# A nanobody against a cupin domain

The target is a cupin type-2 domain-containing protein from a Cyclobacteriaceae bacterium, possibly a single domain of it. Every structure and binding outcome described here is computed, and none is measured.

Target sequence: MAIRLITDVKSSDLNIKKIFKSDSCETLLFKLKKGEEIPNHVTQKKALLIMHKGKVVFHINTTDIELISGNTYEIPKDEVHNVKARADAIFFIVR

Starting nanobody: QVQLVESGGGLAQAGGSLRLSCAASGRTDDDFLMAWFRQPPGKEREFVAAGLWLIDITYYADSVKGRFTISRDNAKNTVYLQMNSLKPEDTAVYYCAAGSNKLSIEPEDFKYWGQGTQVTVSS

Computed backbone of the complex, before any changes:
């Protein structure tokens, strides 16, 4: 069975879940409440952020990038970044 | 239920190193966020470091950045805290803690706790 609702992931106590994995790629679901954040970190390989709902500020180097529903952003590897939710937000990371 | 057991504490000189281990047993499907906290003498428990291995993220209290490193051995279900360049103010009981996949530095958000291991740093 392949159809799943993103709301099936319990949201109140969980920020991140791997929702798909294959030999060459995985997809993570992120759920942040307004004011929550993913702290500074790097990724070991390039990743694609896909905004599903809400608003986040993606900070990389000295730049703040606002991402809202429908936006995508390519996260370079080895660059320090963080994500702050300005509203309750749901997004995916494909890597 | 998750059981956490810390080890590796002891006496060190300022500038020295220690490596703490936290062995986890029991159900681990809820335990993607692992953290170290410490309680200095006469003070409240404070955050030290955490790791969420699902996304290879680690984060640290400012007081330990660049000196301490959190890591994990997935095969042994064990988390480590490598403590370098130790200072007398690092003296504390160090606790391993586990929570859900919610990023947090607040002790109230961690469901499981180890018994603690004493680290003492002499000047």
């Amino acid at each position: 069975m392949a159809i799943r609702l993103i709301t099936d992931v319990k949201s109140s106590d969980l920020n991140i879940k791997k929702i798909f994995k294959s030999d060459s790629c995985e997809t993570l679901l992120f759920k942040l409440k307004k004011g929550e954040e993913i702290p500074n970190h790097v990724t070991q390989k390039k990743a694609l952020l896909i905004m599903h709902k809400g608003k986040v500020v993606f900070h990389i180097n000295t730049t703040d990038i606002e991402l809202i529903s429908g936006n995508t952003y390519e996260i370079p590897k080895d660059e320090v970044h963080n994500v702050k939710a300005r509203a309750d937000a749901i997004f995916f990371i494909v890597r | 239920q998750v059981q956490l057991v810390e080890s590796g504490g002891g006496l060190a000189q300022a500038g020295g190193s220690l490596r703490l281990s936290c062995a986890a047993s029991g159900r681990t499907d809820d335990d993607f966020l692992m953290a170290w906290f410490r309680q200095p003498p006469g003070k409240e428990r404070e955050f030290v470091a955490a790791g969420l291995w699902l996304i290879d993220i680690t984060y640290y209290a400012d007081s330990v950045k660049g000196r301490f490193t959190i890591s994990r051995d997935n095969a042994k279900n064990t988390v480590y805290l490598q403590m370098n360049s130790l200072k007398p103010e690092d003296t504390a009981v160090y606790y391993c803690a586990a929570g859900s996949n919610k990023l947090s530095i607040e002790p109230e958000d961690f469901k499981y706790w180890g018994q603690g291991t004493q680290v003492t740093v002499s000047s």

Numbering runs sequentially along each chain and follows no antibody scheme. Residues belong to the nanobody unless assigned to the target.

The starting design sits on the target mainly through CDR2. Leu54 lies against target Ile16 and Lys18 and forms a backbone hydrogen bond to target Arg95. Ile55 meets the target's hydrophobic strand residues Ile16, Leu28 and Phe30, while Ile57 and Tyr59 rest on target loop residues His41 and Pro39, respectively. From CDR3, Leu103 reaches target Ile16 and Ile38. Each trial is compared with the parent sequence, the best design up to that point.

Trial 1. I57W+N101M is less likely to bind, by the model. In the parent sequence, Ile57 rests on target His41 and Asn101 grazes target Asp13, Leu14 and Asn15. Both replacements are larger and may crowd these loops, but the variant has no reliable pose in which to check.

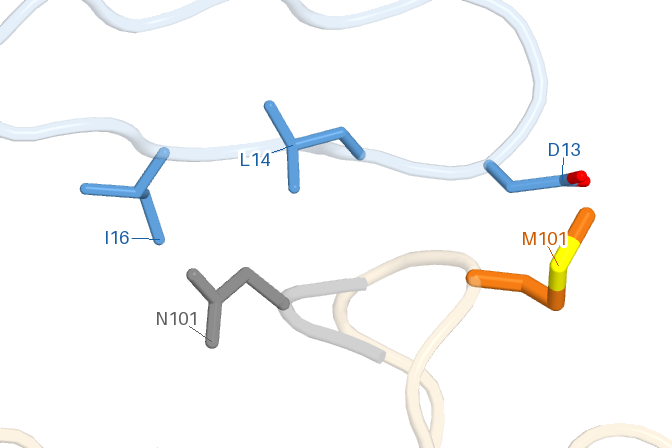
N101M laid onto the parent's pose near target Asp13, Leu14 and Ile16, with the old side chain gray, the new one orange and target residues blue. Only one of the repeated predictions is pictured each time, with dashes for its possible hydrogen bonds; a bond that most other predictions lack is treated as absent in the text.

Trial 2. With L52E+I57M, the model makes binding less likely and settles on no pose. Leu52 of CDR2 lightly touches target Ile16, so glutamate would bring a charge toward a hydrocarbon surface. Methionine also replaces the branched side chain at target His41 with a more flexible one, and either substitution could be responsible.

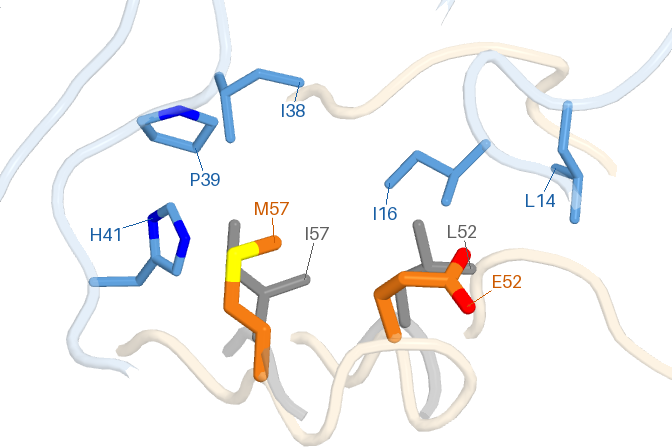
I57M and L52E with target Leu14, Ile16, Ile38, Pro39 and His41.

Trial 3. I55G+Y59Q lowers the modelled likelihood of binding. Glycine removes the side chain that covers target Ile16, Leu28 and Phe30, and glutamine removes the ring on target Pro39. The loss of so much nonpolar surface may be why no convincing complex emerges.

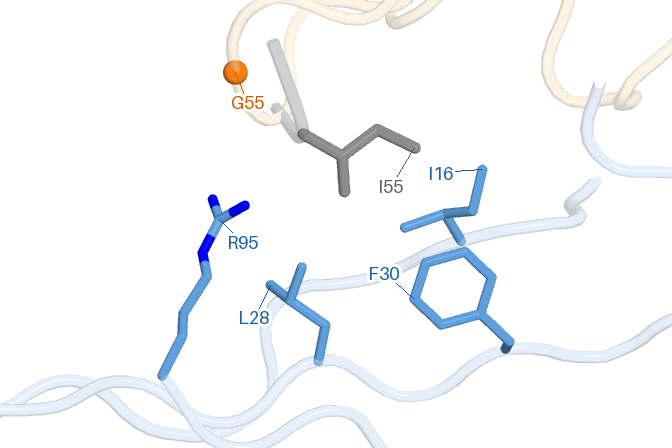
I55G laid onto the parent's pose, with target Ile16, Leu28, Phe30 and Arg95.

Trial 4. The CDR3 pair N101H+L103H is less likely to bind in the model, which cannot place it with confidence. Leu103 spans target Ile16 and Ile38, aliphatic partners that probably suit a polar ring poorly. Histidine also adds bulk at position 101, beside the target loop around Leu14.

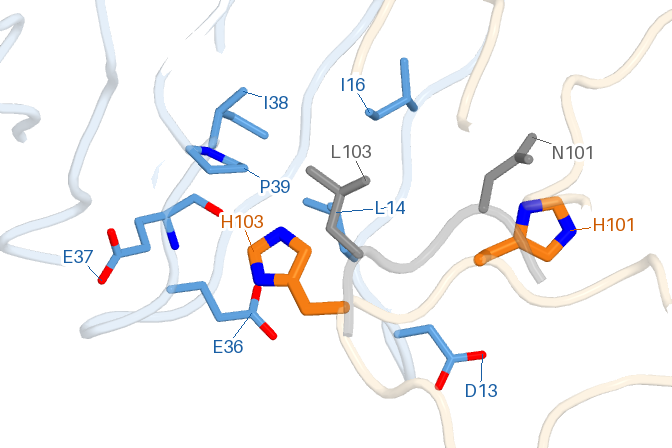
L103H and N101H near target Leu14, Ile16 and Ile38.

Trial 5. For I55Y+N101Y, binding is again predicted to be less likely, and the pose is uncertain. Tyrosine offers ample nonpolar surface, but its long, rigid ring may not fit where Ile55 meets target Leu28 and Phe30. The second ring, replacing Asn101, could be an obstacle as well.

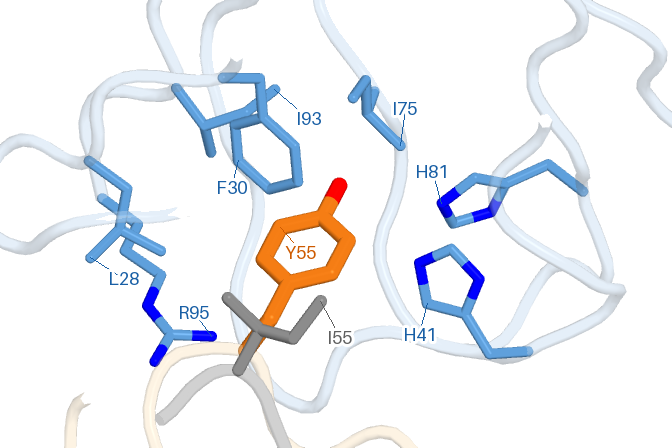
I55Y among target Leu28, Phe30, His41 and Arg95.

Trial 6. I55M+S100T leaves the nanobody less likely to bind, by the model, with no dependable pose. Ser100 of CDR3 only brushes target Asp13, whereas Ile55 sits on the hydrophobic patch. Methionine is nonpolar too, so the branched shape of isoleucine may matter, although an effect of threonine cannot be excluded.

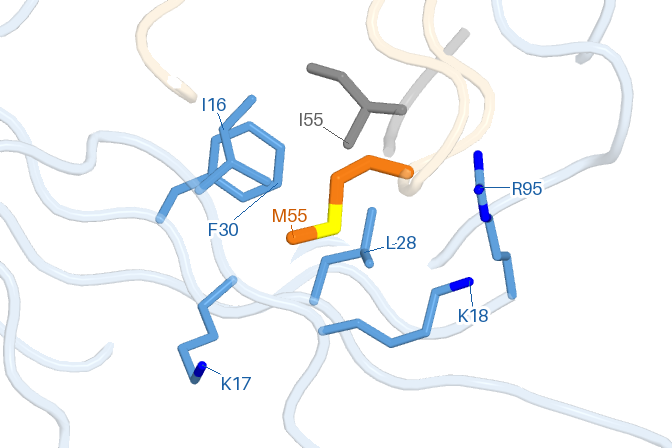
I55M with target Ile16, Lys18, Leu28, Phe30 and Arg95.

Trial 7. The model finds L54Y+I57K far less likely to bind and gives it no trustworthy placement. A tyrosine at position 54 could disturb both the fit against target Ile16 and Lys18 and the backbone bond to target Arg95. Lysine, meanwhile, puts a charge where isoleucine lay against target His41.

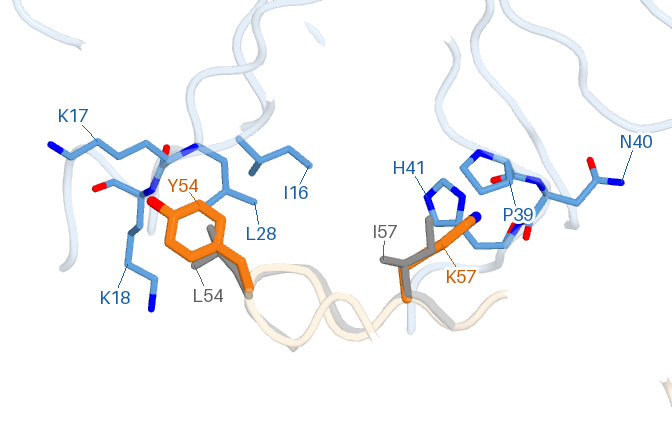
L54Y and I57K laid onto the parent's pose, with target Ile16, Lys18, Pro39 and His41.

Trial 8. L54E+L103T is also far less likely to bind, by the model. Both leucines contact target Ile16 in the parent sequence, and the variant has no firm pose. Glutamate might in principle pair with target Lys18, but making both positions more polar plausibly costs more than such a pair could return.

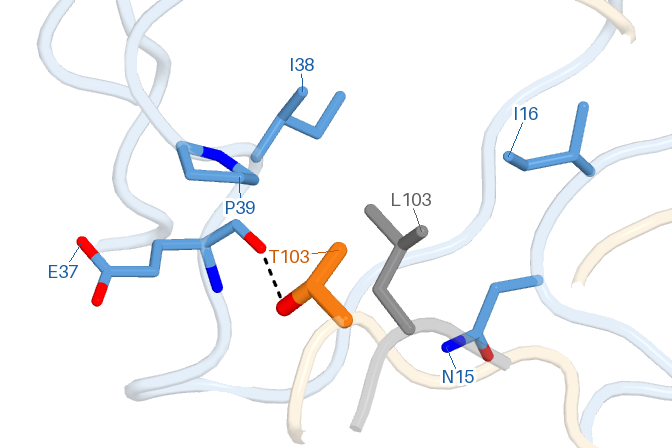
L103T near target Asn15, Ile16 and Ile38.

Trial 9. I57L+S100L leaves the predicted likelihood of binding about the same. Leu57 rests on target His41 as isoleucine did, and Leu100 grazes target Asp13 as serine did. Neither position changes its partner, and the parent sequence stays.

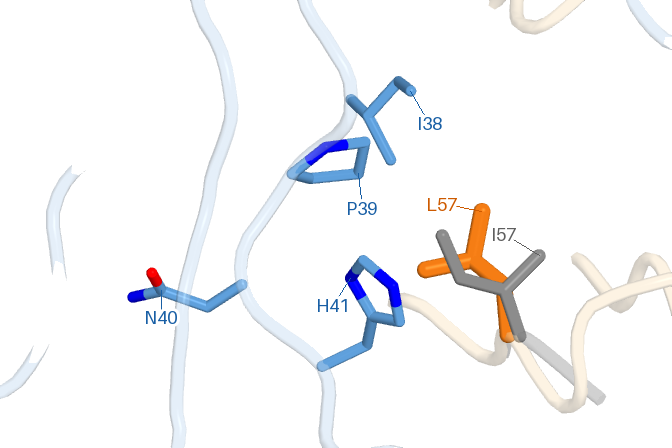
I57L beside target Pro39 and His41.

Trial 10. D31E+I57L is more likely to bind, by the model, and becomes the parent sequence. Asp31 of CDR1 has no consistent contact, whereas the longer glutamate just reaches target Leu14, Lys17 and Lys18, a plausible setting for an acid. Leu57 now covers target Pro39 as well as His41. Asp56 gains contact with target Gln44 and Leu103 with target Leu14, while Ile55 leaves target Leu28. Since I57L brought no gain in trial 9, Glu31 may contribute, but it is never tested alone.

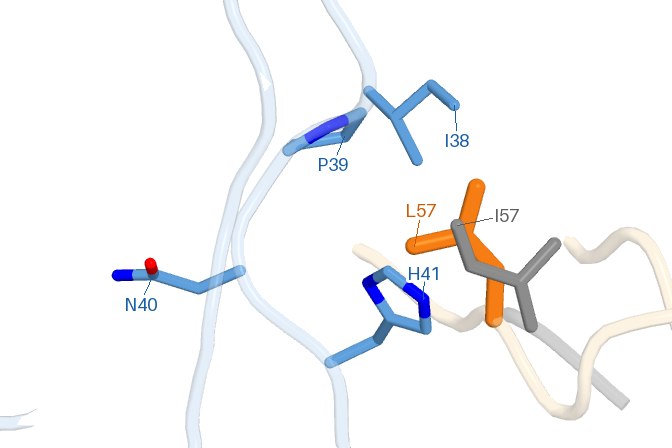
I57L with target Ile38, Pro39, Asn40 and His41.

Trial 11. D30E+E31F makes binding less likely in the model. Asp30 loses its light touch on target Lys18, and Phe31 keeps none of the glutamate's contacts, which suggests that the original acidic pair better suits this lysine-bearing edge. Ile55 and Leu103 gain contacts elsewhere, but the new ones from trial 10, at target Gln44, Pro39 and Leu14, disappear.

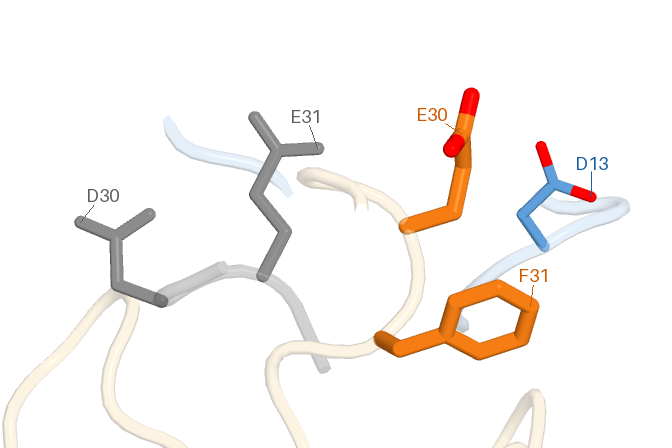
E31F and D30E near target Asp13, with the old binder laid onto the new pose.

Trial 12. By the model, L52M+N101G is about as likely to bind as the parent sequence, which is retained. Met52 contacts target Ile16 where leucine contacted target Leu14, and Gly101 forms a main-chain hydrogen bond with target Ile16. Glu31 bonds to the backbone of target Lys18, and Leu103 gains target Ile16, but Leu54 loses that residue and Tyr59 loses target Pro39. The gains and losses appear to cancel.

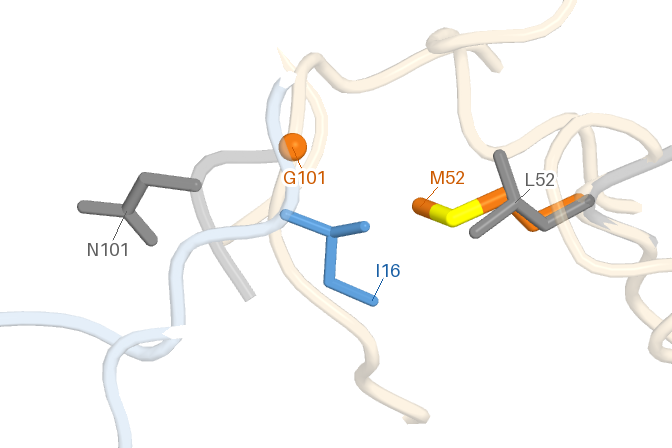
N101G and L52M at target Ile16, with the old binder laid onto the new pose.

Trial 13. K102M+K111Y, both in CDR3, is predicted to be far less likely to bind. Lys111 forms a salt bridge with target Asp13, and Lys102 lies lightly against target Leu14 and Glu36. The variant has no credible pose, perhaps because two positive charges are removed next to acidic target residues.

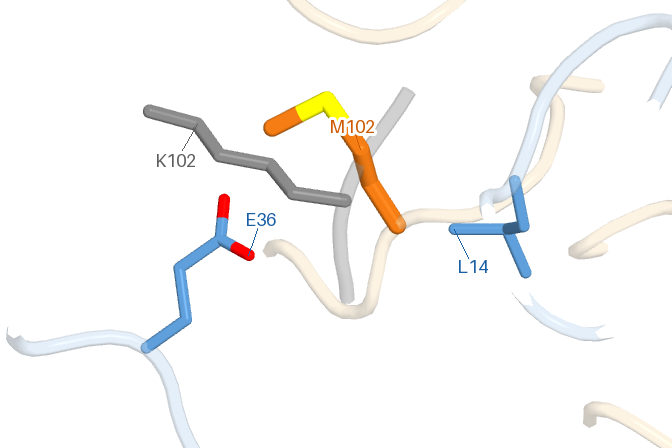
K102M laid onto the parent's pose, beside target Leu14 and Glu36.

Trial 14. With L33I+Y59H, the modelled chance of binding falls. Position 33 in CDR1 gives up its slight contact with target Leu14, and Leu52 loses that partner too. His59 does not keep tyrosine's hold on target Pro39, possibly because its ring is smaller and more polar. A new bond from Glu31 to the backbone of target Lys18 evidently does not compensate.

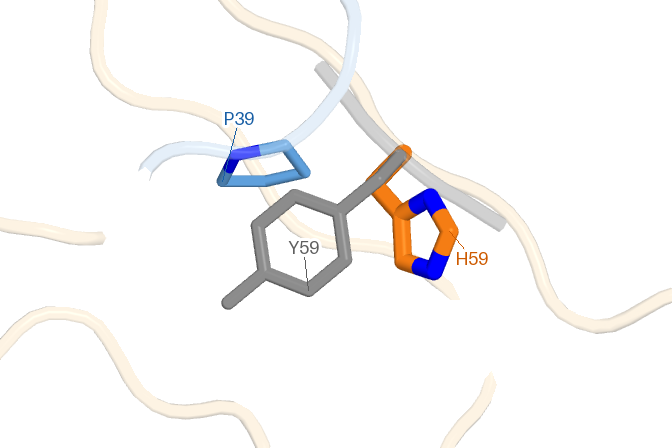
Y59H beside target Pro39.

Trial 15. D56N+G99V is more likely to bind, by the model, and is carried forward. Asn56 in CDR2 touches target Gln44 as aspartate did, and position 99 in CDR3 has no lasting contact before or after, so their own contacts do not explain the gain. Elsewhere, Glu31 bonds to the backbone of target Lys18, Ile55 reaches target His41 and Asn101 settles on target Leu14. Leu52 and Leu103 release target Leu14, and Leu54 releases target Ile16. A shift in loop shape is one possible cause.

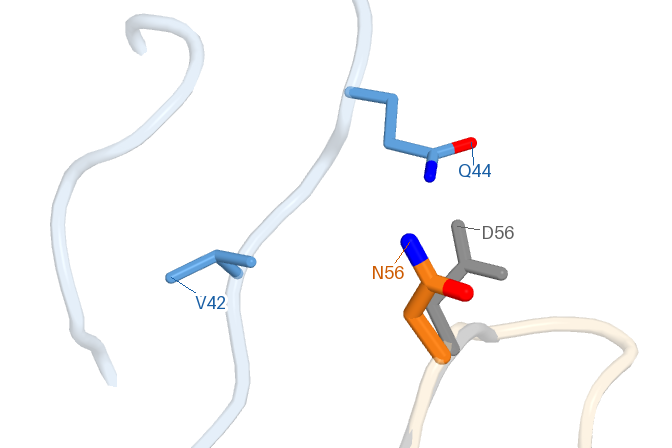
D56N near target Val42 and Gln44.

Trial 16. The model rates L52D+N101W far less likely to bind and finds no secure pose. In the parent sequence, Leu52 lies on target Ile16, and Asn101 makes main-chain hydrogen bonds with target Asn15 and Ile16, with its side chain also bonding to the Ile16 backbone. Tryptophan probably cannot sit so close, and aspartate sets a charge against a nonpolar partner.

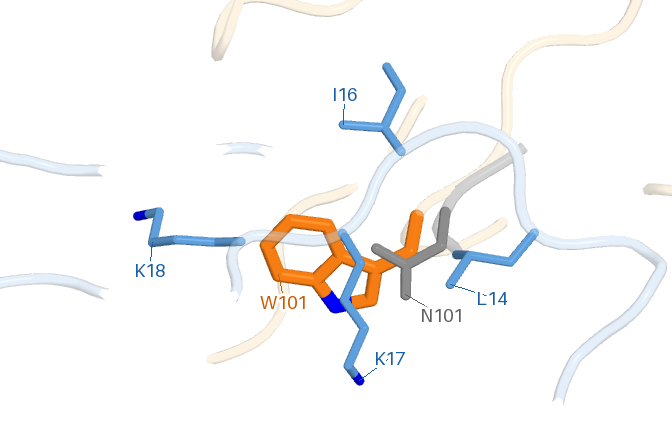
N101W with target Leu14, Ile16, Lys17 and Lys18.

Trial 17. T28I+L103I raises the modelled likelihood of binding and becomes the parent sequence. Position 28 in CDR1 stays out of steady contact. Ile103 keeps the backbone bond to target Asn15 and the contact with target Ile38 but gives up target Ile16, which Leu54 and Ile55 now take up. Lys102 gains a bond to the backbone of target Asp13. The altered branching may make room for CDR2, though the two substitutions are not separated.

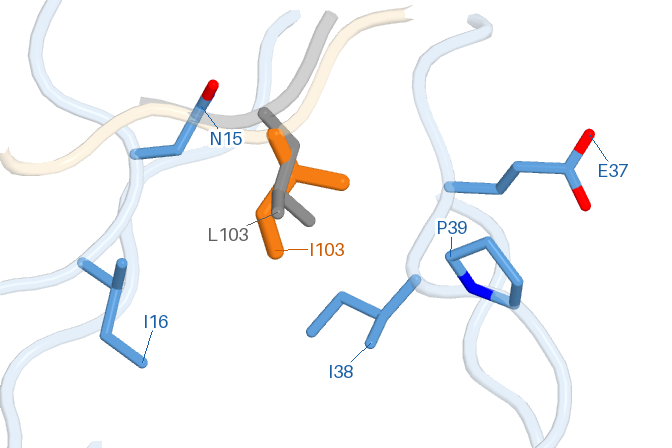
L103I with target Asn15, Ile16 and Ile38.

Trial 18. L57T+Y59H is far less likely to bind, by the model. Leu57 and Tyr59 both cover target Pro39, whereas Thr57 retains only target His41 and His59 has no steady partner. Ile55 loses target His41 and Glu31 its bond to target Lys18. Asp30 gains a salt bridge to that lysine and Ile103 a contact with target Asn15, apparently too little to offset the uncovered proline and the other losses.

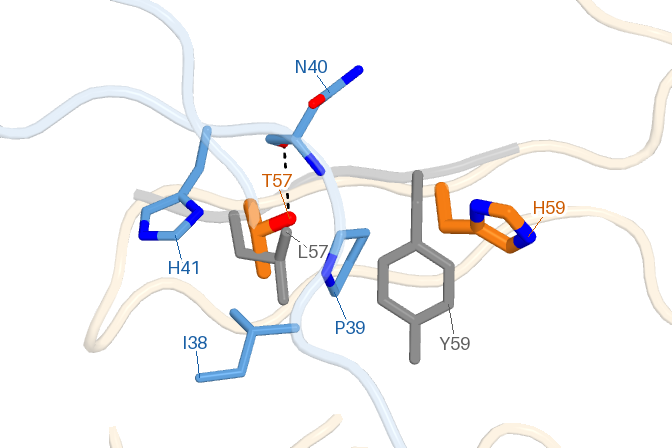
L57T and Y59H with target Ile38, Pro39, Asn40 and His41.

The best design is that of trial 17, which carries T28I+D31E+D56N+I57L+G99V+L103I. Its interface is predicted with confidence, and by the model it is far more likely to bind than the starting design.

Final nanobody: QVQLVESGGGLAQAGGSLRLSCAASGRIDDEFLMAWFRQPPGKEREFVAAGLWLINLTYYADSVKGRFTISRDNAKNTVYLQMNSLKPEDTAVYYCAAVSNKISIEPEDFKYWGQGTQVTVSS

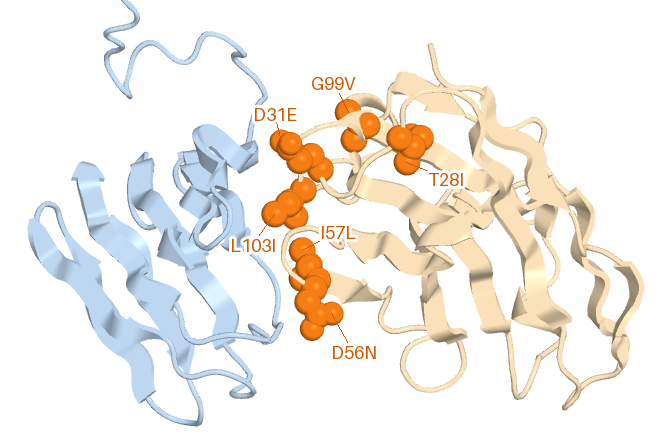
The whole final complex, with the target pale blue, the nanobody pale orange and side chains that differ from the start as orange spheres.

The predictions favor medium-sized aliphatic side chains over the target's hydrophobic patch: Leu52, Leu54 and Ile55 around target Ile16, Leu28 and Phe30, and Ile103 on target Ile38. Leu57 and Tyr59 cover the target loop bearing Pro39 and His41. Polar contacts border this core, many of them involving backbone. Glu31 bonds to target Lys18, Leu54 to target Arg95, and Asn101 and Ile103 to the target's Asn15–Ile16 stretch. The lysines at 102 and 111, which have the target's Asp13 as a partner, appear worth keeping.

The predictions disfavor acids at position 52, large side chains at 101, departures from Leu54, Ile55 or Tyr59, and polar side chains at 57 or 103. Because every substitution was tested in a pair, these preferences are inferences, and the roles of Ile28, Asn56 and Val99 remain unexplained.